Researcher: What surface of the target does this binder cover?

Modeller: The target is a MoaF-like domain-containing protein. The binder, a helical minibinder of 93 residues, covers a patch of loops and adjoining strands rich in glycine, alanine and aspartate. All structures and binding effects here are computed predictions, with no experimental measurement behind them.

Researcher: The target sequence is: MITQLTGRSYRFDLGDLLVRFTFDSPTQGSFVVVQGAGLAPDGHAETVALNLQEIREGVFLNSWTEASGATVTHLEDFENGKLYSNVTVDGTLHHFVGTIKEA

The starting binder is: GPSPEEALDILVNGGATLEEMYLILRYLVRRLRRANAELRAAERDGGTTEEQLEQAQEAVNRANQAIYDGKQWLKENLPPEDAQRIMARATAQ

Here is the predicted structure of the unmutated complex.
Amino acid sequence: MITQLTGRSYRFDLGDLLVRFTFDSPTQGSFVVVQGAGLAPDGHAETVALNLQEIREGVFLNSWTEASGATVTHLEDFENGKLYSNVTVDGTLHHFVGTIKEA
Amino acid sequence: GPSPEEALDILVNGGATLEEMYLILRYLVRRLRRANAELRAAERDGGTTEEQLEQAQEAVNRANQAIYDGKQWLKENLPPEDAQRIMARATAQ
Repeated sequence: MITQLTGRSYRFDLGDLLVRFTFDSPTQGSFVVVQGAGLAPDGHAETVALNLQEIREGVFLNSWTEASGATVTHLEDFENGKLYSNVTVDGTLHHFVGTIKEA
Repeated sequence: GPSPEEALDILVNGGATLEEMYLILRYLVRRLRRANAELRAAERDGGTTEEQLEQAQEAVNRANQAIYDGKQWLKENLPPEDAQRIMARATAQ
């Protein structure tokens, strides 16, 4: 349920890209880049407006646009701890697969 | 080999040619990949100390910061087509 995410923080581990993400509300998230994979500076923090949809129990389609113009689309499978992330930076689409753990 | 900060300094201040800029950025990308692999191995090793994990994490962070700063410099200081070509080549390897 979307309401069970509010107030919780997660480690989104995509290998070279590692982000600590907090669900502030159903429509707002805040994150800190722990490892930026050359796409973002380490330590970069931002609050973003989310499009968050539960597509089946425990599995979310989550997307946002960052101030830089980068776009992020996640398939967040909290049931299996699995994350699929598509990040577009400077016109290039990057694909990541990784894990979700509560921080 | 040079530290990530030394490599970045050479890229920015060393009078590097476009080919040298590519080679330096490629070195940094390869260094990041190696550093991340070492961090993951350390995370799996039950004998790794907290200090060792912190050092491994810092190595990843330093390489990433140098790459990001180098890319920003290239975009600000070269014609767009040259900057994009260098960045694409460096990450394709």

The first variant is Thr91Ser, in binder helix 4, where the threonine has no lasting contact with the target. What happens?

Modeller: Computed binding goes up, and this becomes the running best. Ser91 only grazes target His94, too little to explain the gain.

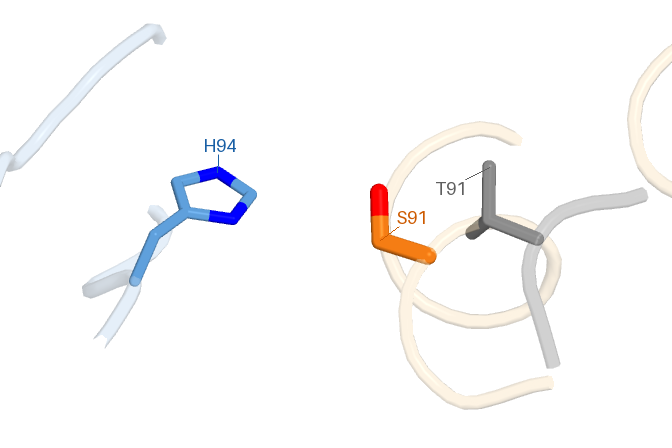
Thr91Ser beside target His94, with the old side chain gray, the new one orange and target residues blue. Dashes in these pictures mark polar contacts in a single prediction; the description keeps to bonds found in a majority of the models.

Researcher: In helix 2, binder Arg40 forms a salt bridge with target Asp13 and hydrogen bonds to the Gly15 backbone, but lies near the target's positive Arg11. What about Arg40His?

Modeller: It is strongly disfavored by the calculation and is dropped. No reliable binding arrangement emerges. Histidine is shorter and mostly neutral, so it probably cannot replace the bridge to Asp13.

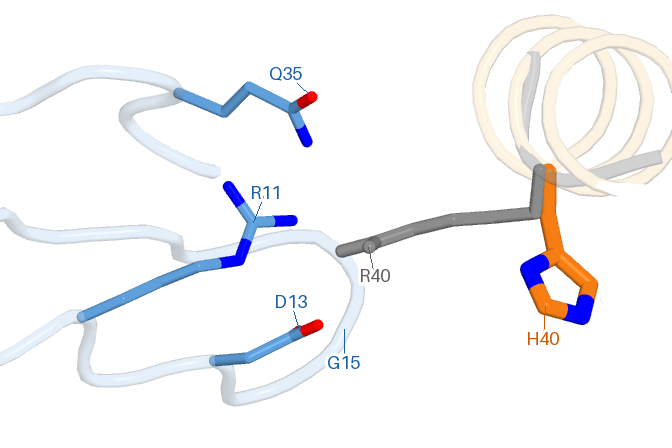
Arg40His overlaid on the earlier design's pose, with target Arg11, Asp13, Gly15 and Gln35.

Researcher: Binder Lys71, in helix 3, hydrogen bonds to the backbone of target Gly38. How does Lys71Arg fare?

Modeller: Computed binding goes up sharply, and the mutation joins Ser91 in the running best. Arg71 rests against target Leu39 and forms a salt bridge with Asp90. Its longer reach and broad charged tip likely allow both, apparently outweighing two losses: binder Asn36's hydrogen bond to target Gln35, and binder Asn64's packing against target Asp42.

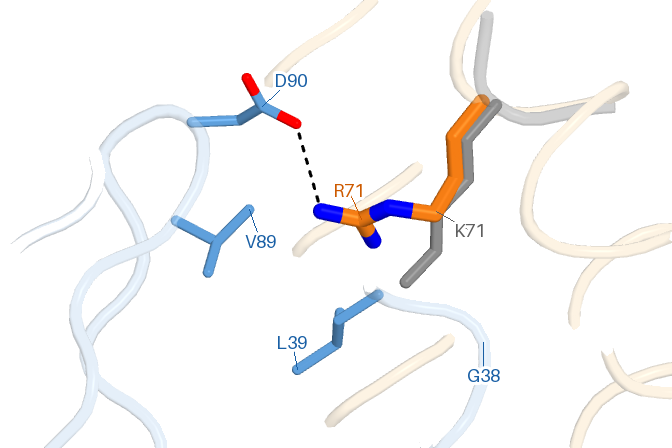
Lys71Arg with target Gly38, Leu39, Val89 and Asp90.

Researcher: Binder Asn36, in helix 2, hydrogen bonds to target Asp16, while Glu51 in helix 3 has no stable target partner. What do Asn36Gln and Glu51Gln do together?

Modeller: They are expected to reduce affinity greatly, so neither stays. The binder cannot be placed with confidence. A longer amide at position 36 might fit poorly against Asp16, but this variant cannot separate the two mutations.

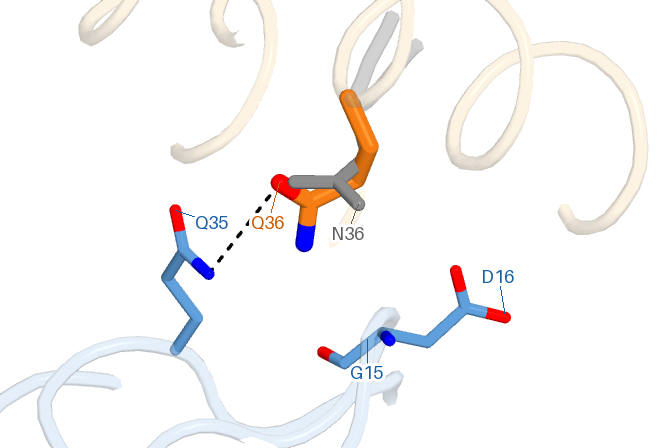
Asn36Gln with target Gly15, Asp16 and Gln35.

Researcher: And Ile67Lys? That helix 3 isoleucine lies against target Gly38.

Modeller: The predicted effect is strongly negative, and the running best stands. There is no dependable complex to inspect. Glycine leaves the backbone exposed for close packing, which a long, charged lysine plausibly does badly.

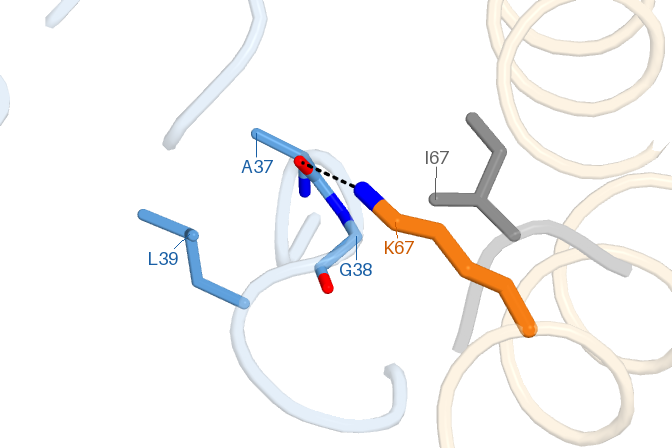
Ile67Lys with target Ala37, Gly38 and Leu39.

Researcher: Binder Asn64, also in helix 3, sits against target Gly36 and hydrogen bonds to Asp42 and the backbones of Ala37, Gly38 and Ala40. What does Asn64Trp do?

Modeller: Computed binding goes down steeply, so Asn64 stays. The binder's placement becomes uncertain. Asparagine's small amide both donates and accepts hydrogen bonds, and a bulky indole probably neither fits this loop nor satisfies its backbone.

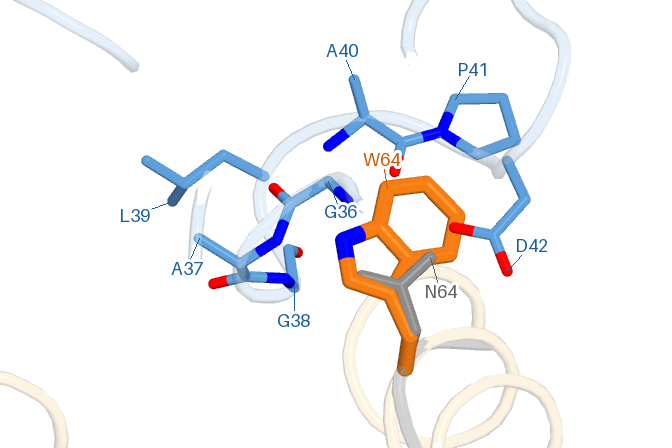
Asn64Trp overlaid on the earlier design's pose, with the target loop from Gly36 to Asp42.

Researcher: Suppose Arg40Gln comes with Asn64Tyr, changing both the partner of target Asp13 and the residue bonded to that loop?

Modeller: The pair is heavily disfavored by the calculation and is set aside. No trustworthy bound structure results. Glutamine lacks arginine's charge and tyrosine may crowd the loop, so either or both could be responsible.

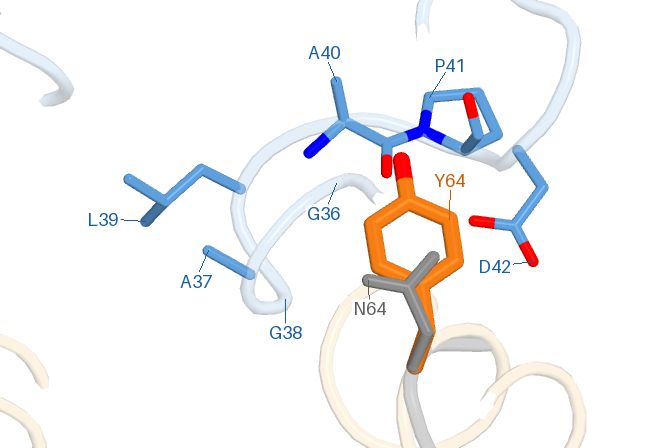
Asn64Tyr superimposed on the earlier design's pose, with target Gly36 through Asp42.

Researcher: The binder's own Leu39, in helix 2, just brushes target Gln35. What comes of Leu39Ser?

Modeller: Computed binding is essentially unchanged, and the running best keeps leucine. Ser39 makes no persistent target contact, while binder Arg40 gains a hydrogen bond to target Gln35. The leucine seems to contribute little.

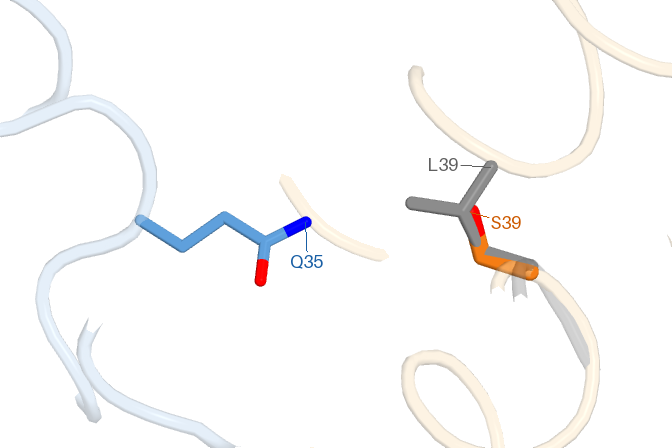
Binder Leu39Ser with target Gln35.

Researcher: In helix 3, binder Asn61 now lightly touches target Asp42, and Ile67 still meets target Gly38. What about Asn61Ser with Ile67Thr?

Modeller: This variant is expected to enhance affinity, and both mutations enter the running best alongside Arg71 and Ser91. Ser61 hydrogen bonds to Asp42 and Thr67 keeps the Gly38 contact, though binder Val60 no longer rests on target Gln35. The serine hydroxyl may suit the carboxylate, while threonine preserves isoleucine's branching near the backbone. Neither can be credited alone.

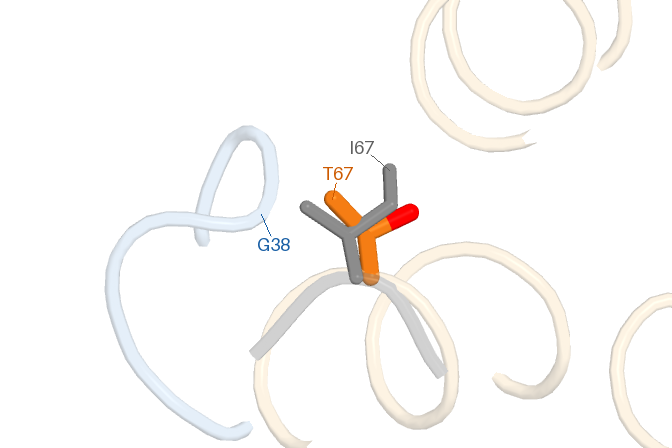
Ile67Thr with target Gly38.

Researcher: With that threonine against target Gly38, how does Thr67Gln compare?

Modeller: Its predicted effect is negative, so threonine remains. Gln67 still lies against Gly38, so the contacts alone do not explain the drop. A flexible side chain may pay more to settle there than a short, branched one.

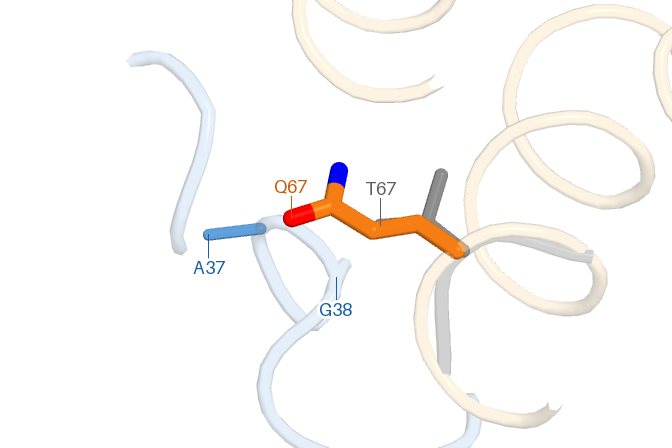
Thr67Gln with target Ala37 and Gly38.

Researcher: Binder Leu39 skims target Gln35, and Lys75 in helix 3 leans on target Asp90 and forms a salt bridge with it. What follows from Leu39Tyr plus Lys75Glu?

Modeller: Computed binding goes down a long way, and neither is carried forward. Tyr39 still only skims Gln35, while Glu75 puts negative charge against Asp90. Binder Arg71 loses its bridge to Asp90, and binder Asn36 and Gln84 lose hydrogen bonds to target Gly15 and Thr92, respectively. Gains elsewhere, including a salt bridge from binder Glu43 to target Arg11, do not compensate. Charge repulsion is a likely cause, although the tyrosine's share is unknown.

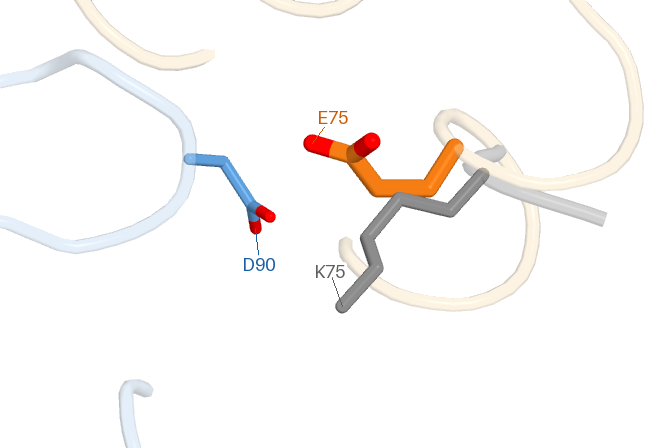
Lys75Glu with target Asp90.

Researcher: What about Thr67His with Ala88Ser? The threonine contacts target Gly38, and the helix 4 alanine only just reaches target Thr92.

Modeller: A large reduction in affinity is expected, leaving the running best as it is. Both new residues keep those contacts, and binder Val60 regains its packing against target Gln35, so the contacts offer no clear explanation. Histidine's ring might sit awkwardly on the loop, but its effect is not isolated.

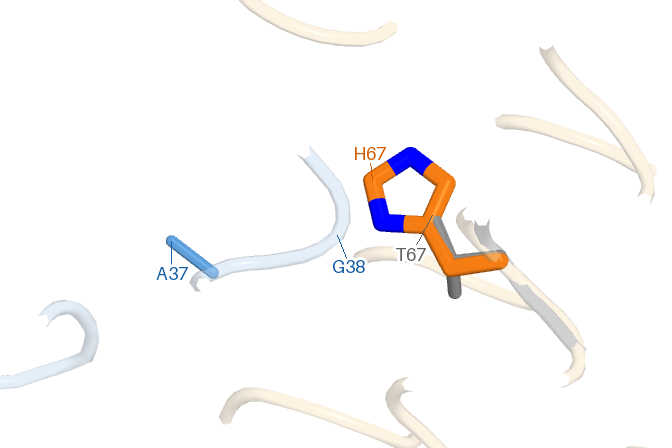
Thr67His with target Ala37 and Gly38.

Researcher: Binder Asn64 still hydrogen bonds to the target loop's backbone and Asp42. How does Asn64Leu do?

Modeller: The calculation strongly disfavors it, and asparagine is retained. No convincing binding mode appears. Leucine is close to asparagine in size, but its side chain cannot hydrogen bond. Taken with the aromatic variants, this suggests that the polar amide matters beyond simply fitting the space.

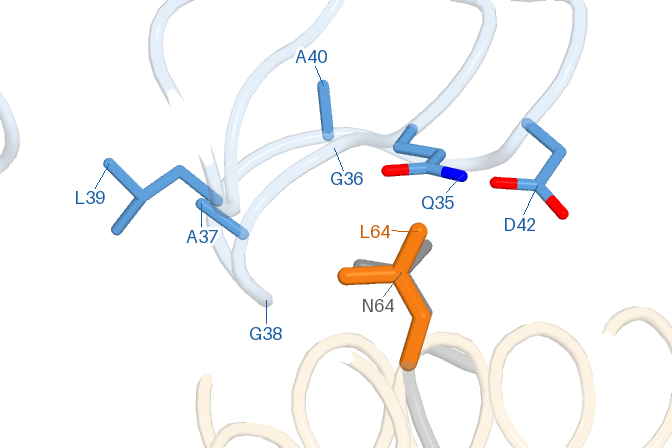
Asn64Leu overlaid on the earlier design's pose, with target Gln35 through Ala40 and Asp42.

Researcher: Binder Arg71 lies along target Leu39 and pairs with Asp90. What is the effect of Arg71Asn?

Modeller: The predicted effect is negative and large, so Arg71 stays. Asn71 hydrogen bonds to the target's Gly38 backbone, as lysine did, and binder Asn36 loses its bond to target Gly15. Both lysine and asparagine miss the Leu39 and Asp90 contacts, which probably accounts for arginine's advantage.

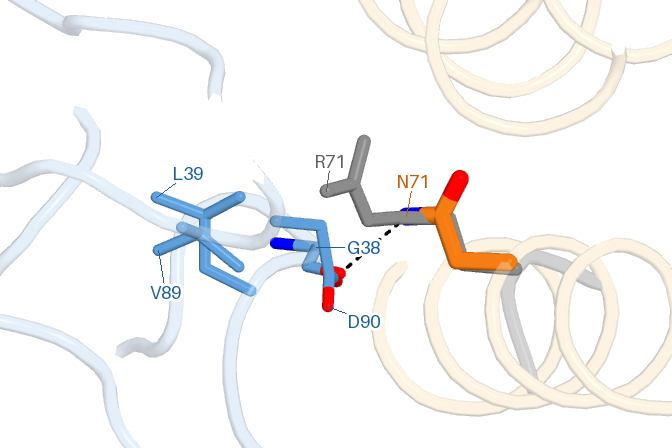
Arg71Asn with target Gly38, Leu39, Val89 and Asp90.

Researcher: Binder Arg40 now engages target Asp13, Gly15 and Gln35, while binder Lys75 pairs with target Asp90. What happens with Arg40Glu and Lys75Ala?

Modeller: Computed binding goes down markedly, and both are discarded. The complex is too uncertain to assign contacts. Glutamate would presumably repel Asp13, and alanine cannot bridge to Asp90, but their contributions cannot be told apart.

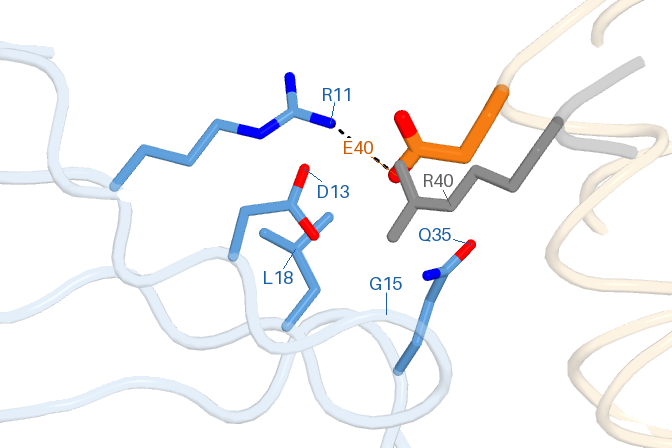
Arg40Glu with target Arg11, Asp13, Gly15, Leu18 and Gln35.

Researcher: And Asn36Gln alone? In the running best, that asparagine hydrogen bonds to target Asp16 and the Gly15 backbone.

Modeller: It is expected to reduce affinity and is not kept. Gln36 presses against Asp16 and bonds to its backbone in place of the earlier hydrogen bonds. The extra methylene probably carries the amide past its preferred position. The drop is milder than with Glu51Gln included, but the running best has changed too, so the difference cannot be assigned to that mutation.

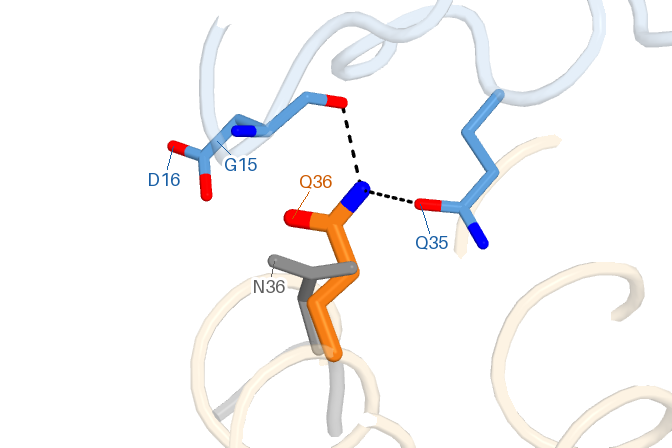
Asn36Gln alone, with target Gly15, Asp16 and Gln35.

Researcher: Which design comes out best overall?

Modeller: The one carrying Asn61Ser, Ile67Thr, Lys71Arg and Thr91Ser. Its computed binding is far above the start's, and its interface is predicted with confidence.

Its sequence is: GPSPEEALDILVNGGATLEEMYLILRYLVRRLRRANAELRAAERDGGTTEEQLEQAQEAVSRANQATYDGRQWLKENLPPEDAQRIMARASAQ

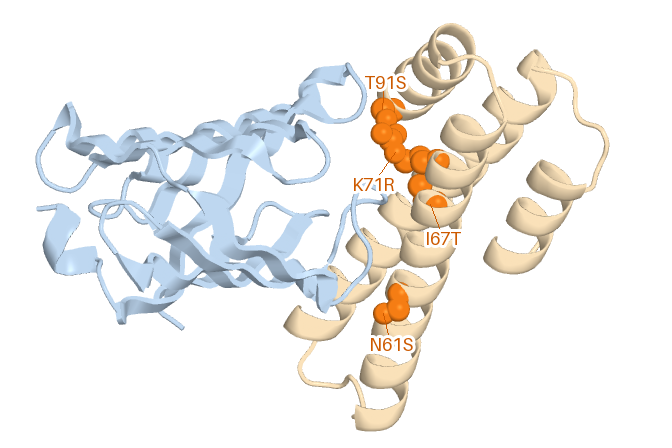
The whole final complex, with the target pale blue, the binder pale orange and side chains that differ from the start as orange spheres.

Researcher: What does this target want from a binder?

Modeller: The predictions favor positive side chains facing two target aspartates: binder Arg40 at Asp13, and binder Arg71 and Lys75 at Asp90, though the evidence for Lys75 comes from paired mutations. They favor short amides at binder positions 64 and 36, bonding to exposed loop backbone and to target Asp42 and Asp16, respectively. Binder position 67 appears to suit a compact, branched residue against target Gly38, with threonine favored in combination with Ser61. Binder Leu32 and Tyr68 add packing against the same loop but are untested, and Ser91 is favored for unclear reasons.

The predictions argue against aromatic or nonpolar replacements for Asn64, lengthening Asn36, long or ring-bearing side chains at position 67, and removing or reversing the binder's positive charges opposite target Asp13 and Asp90.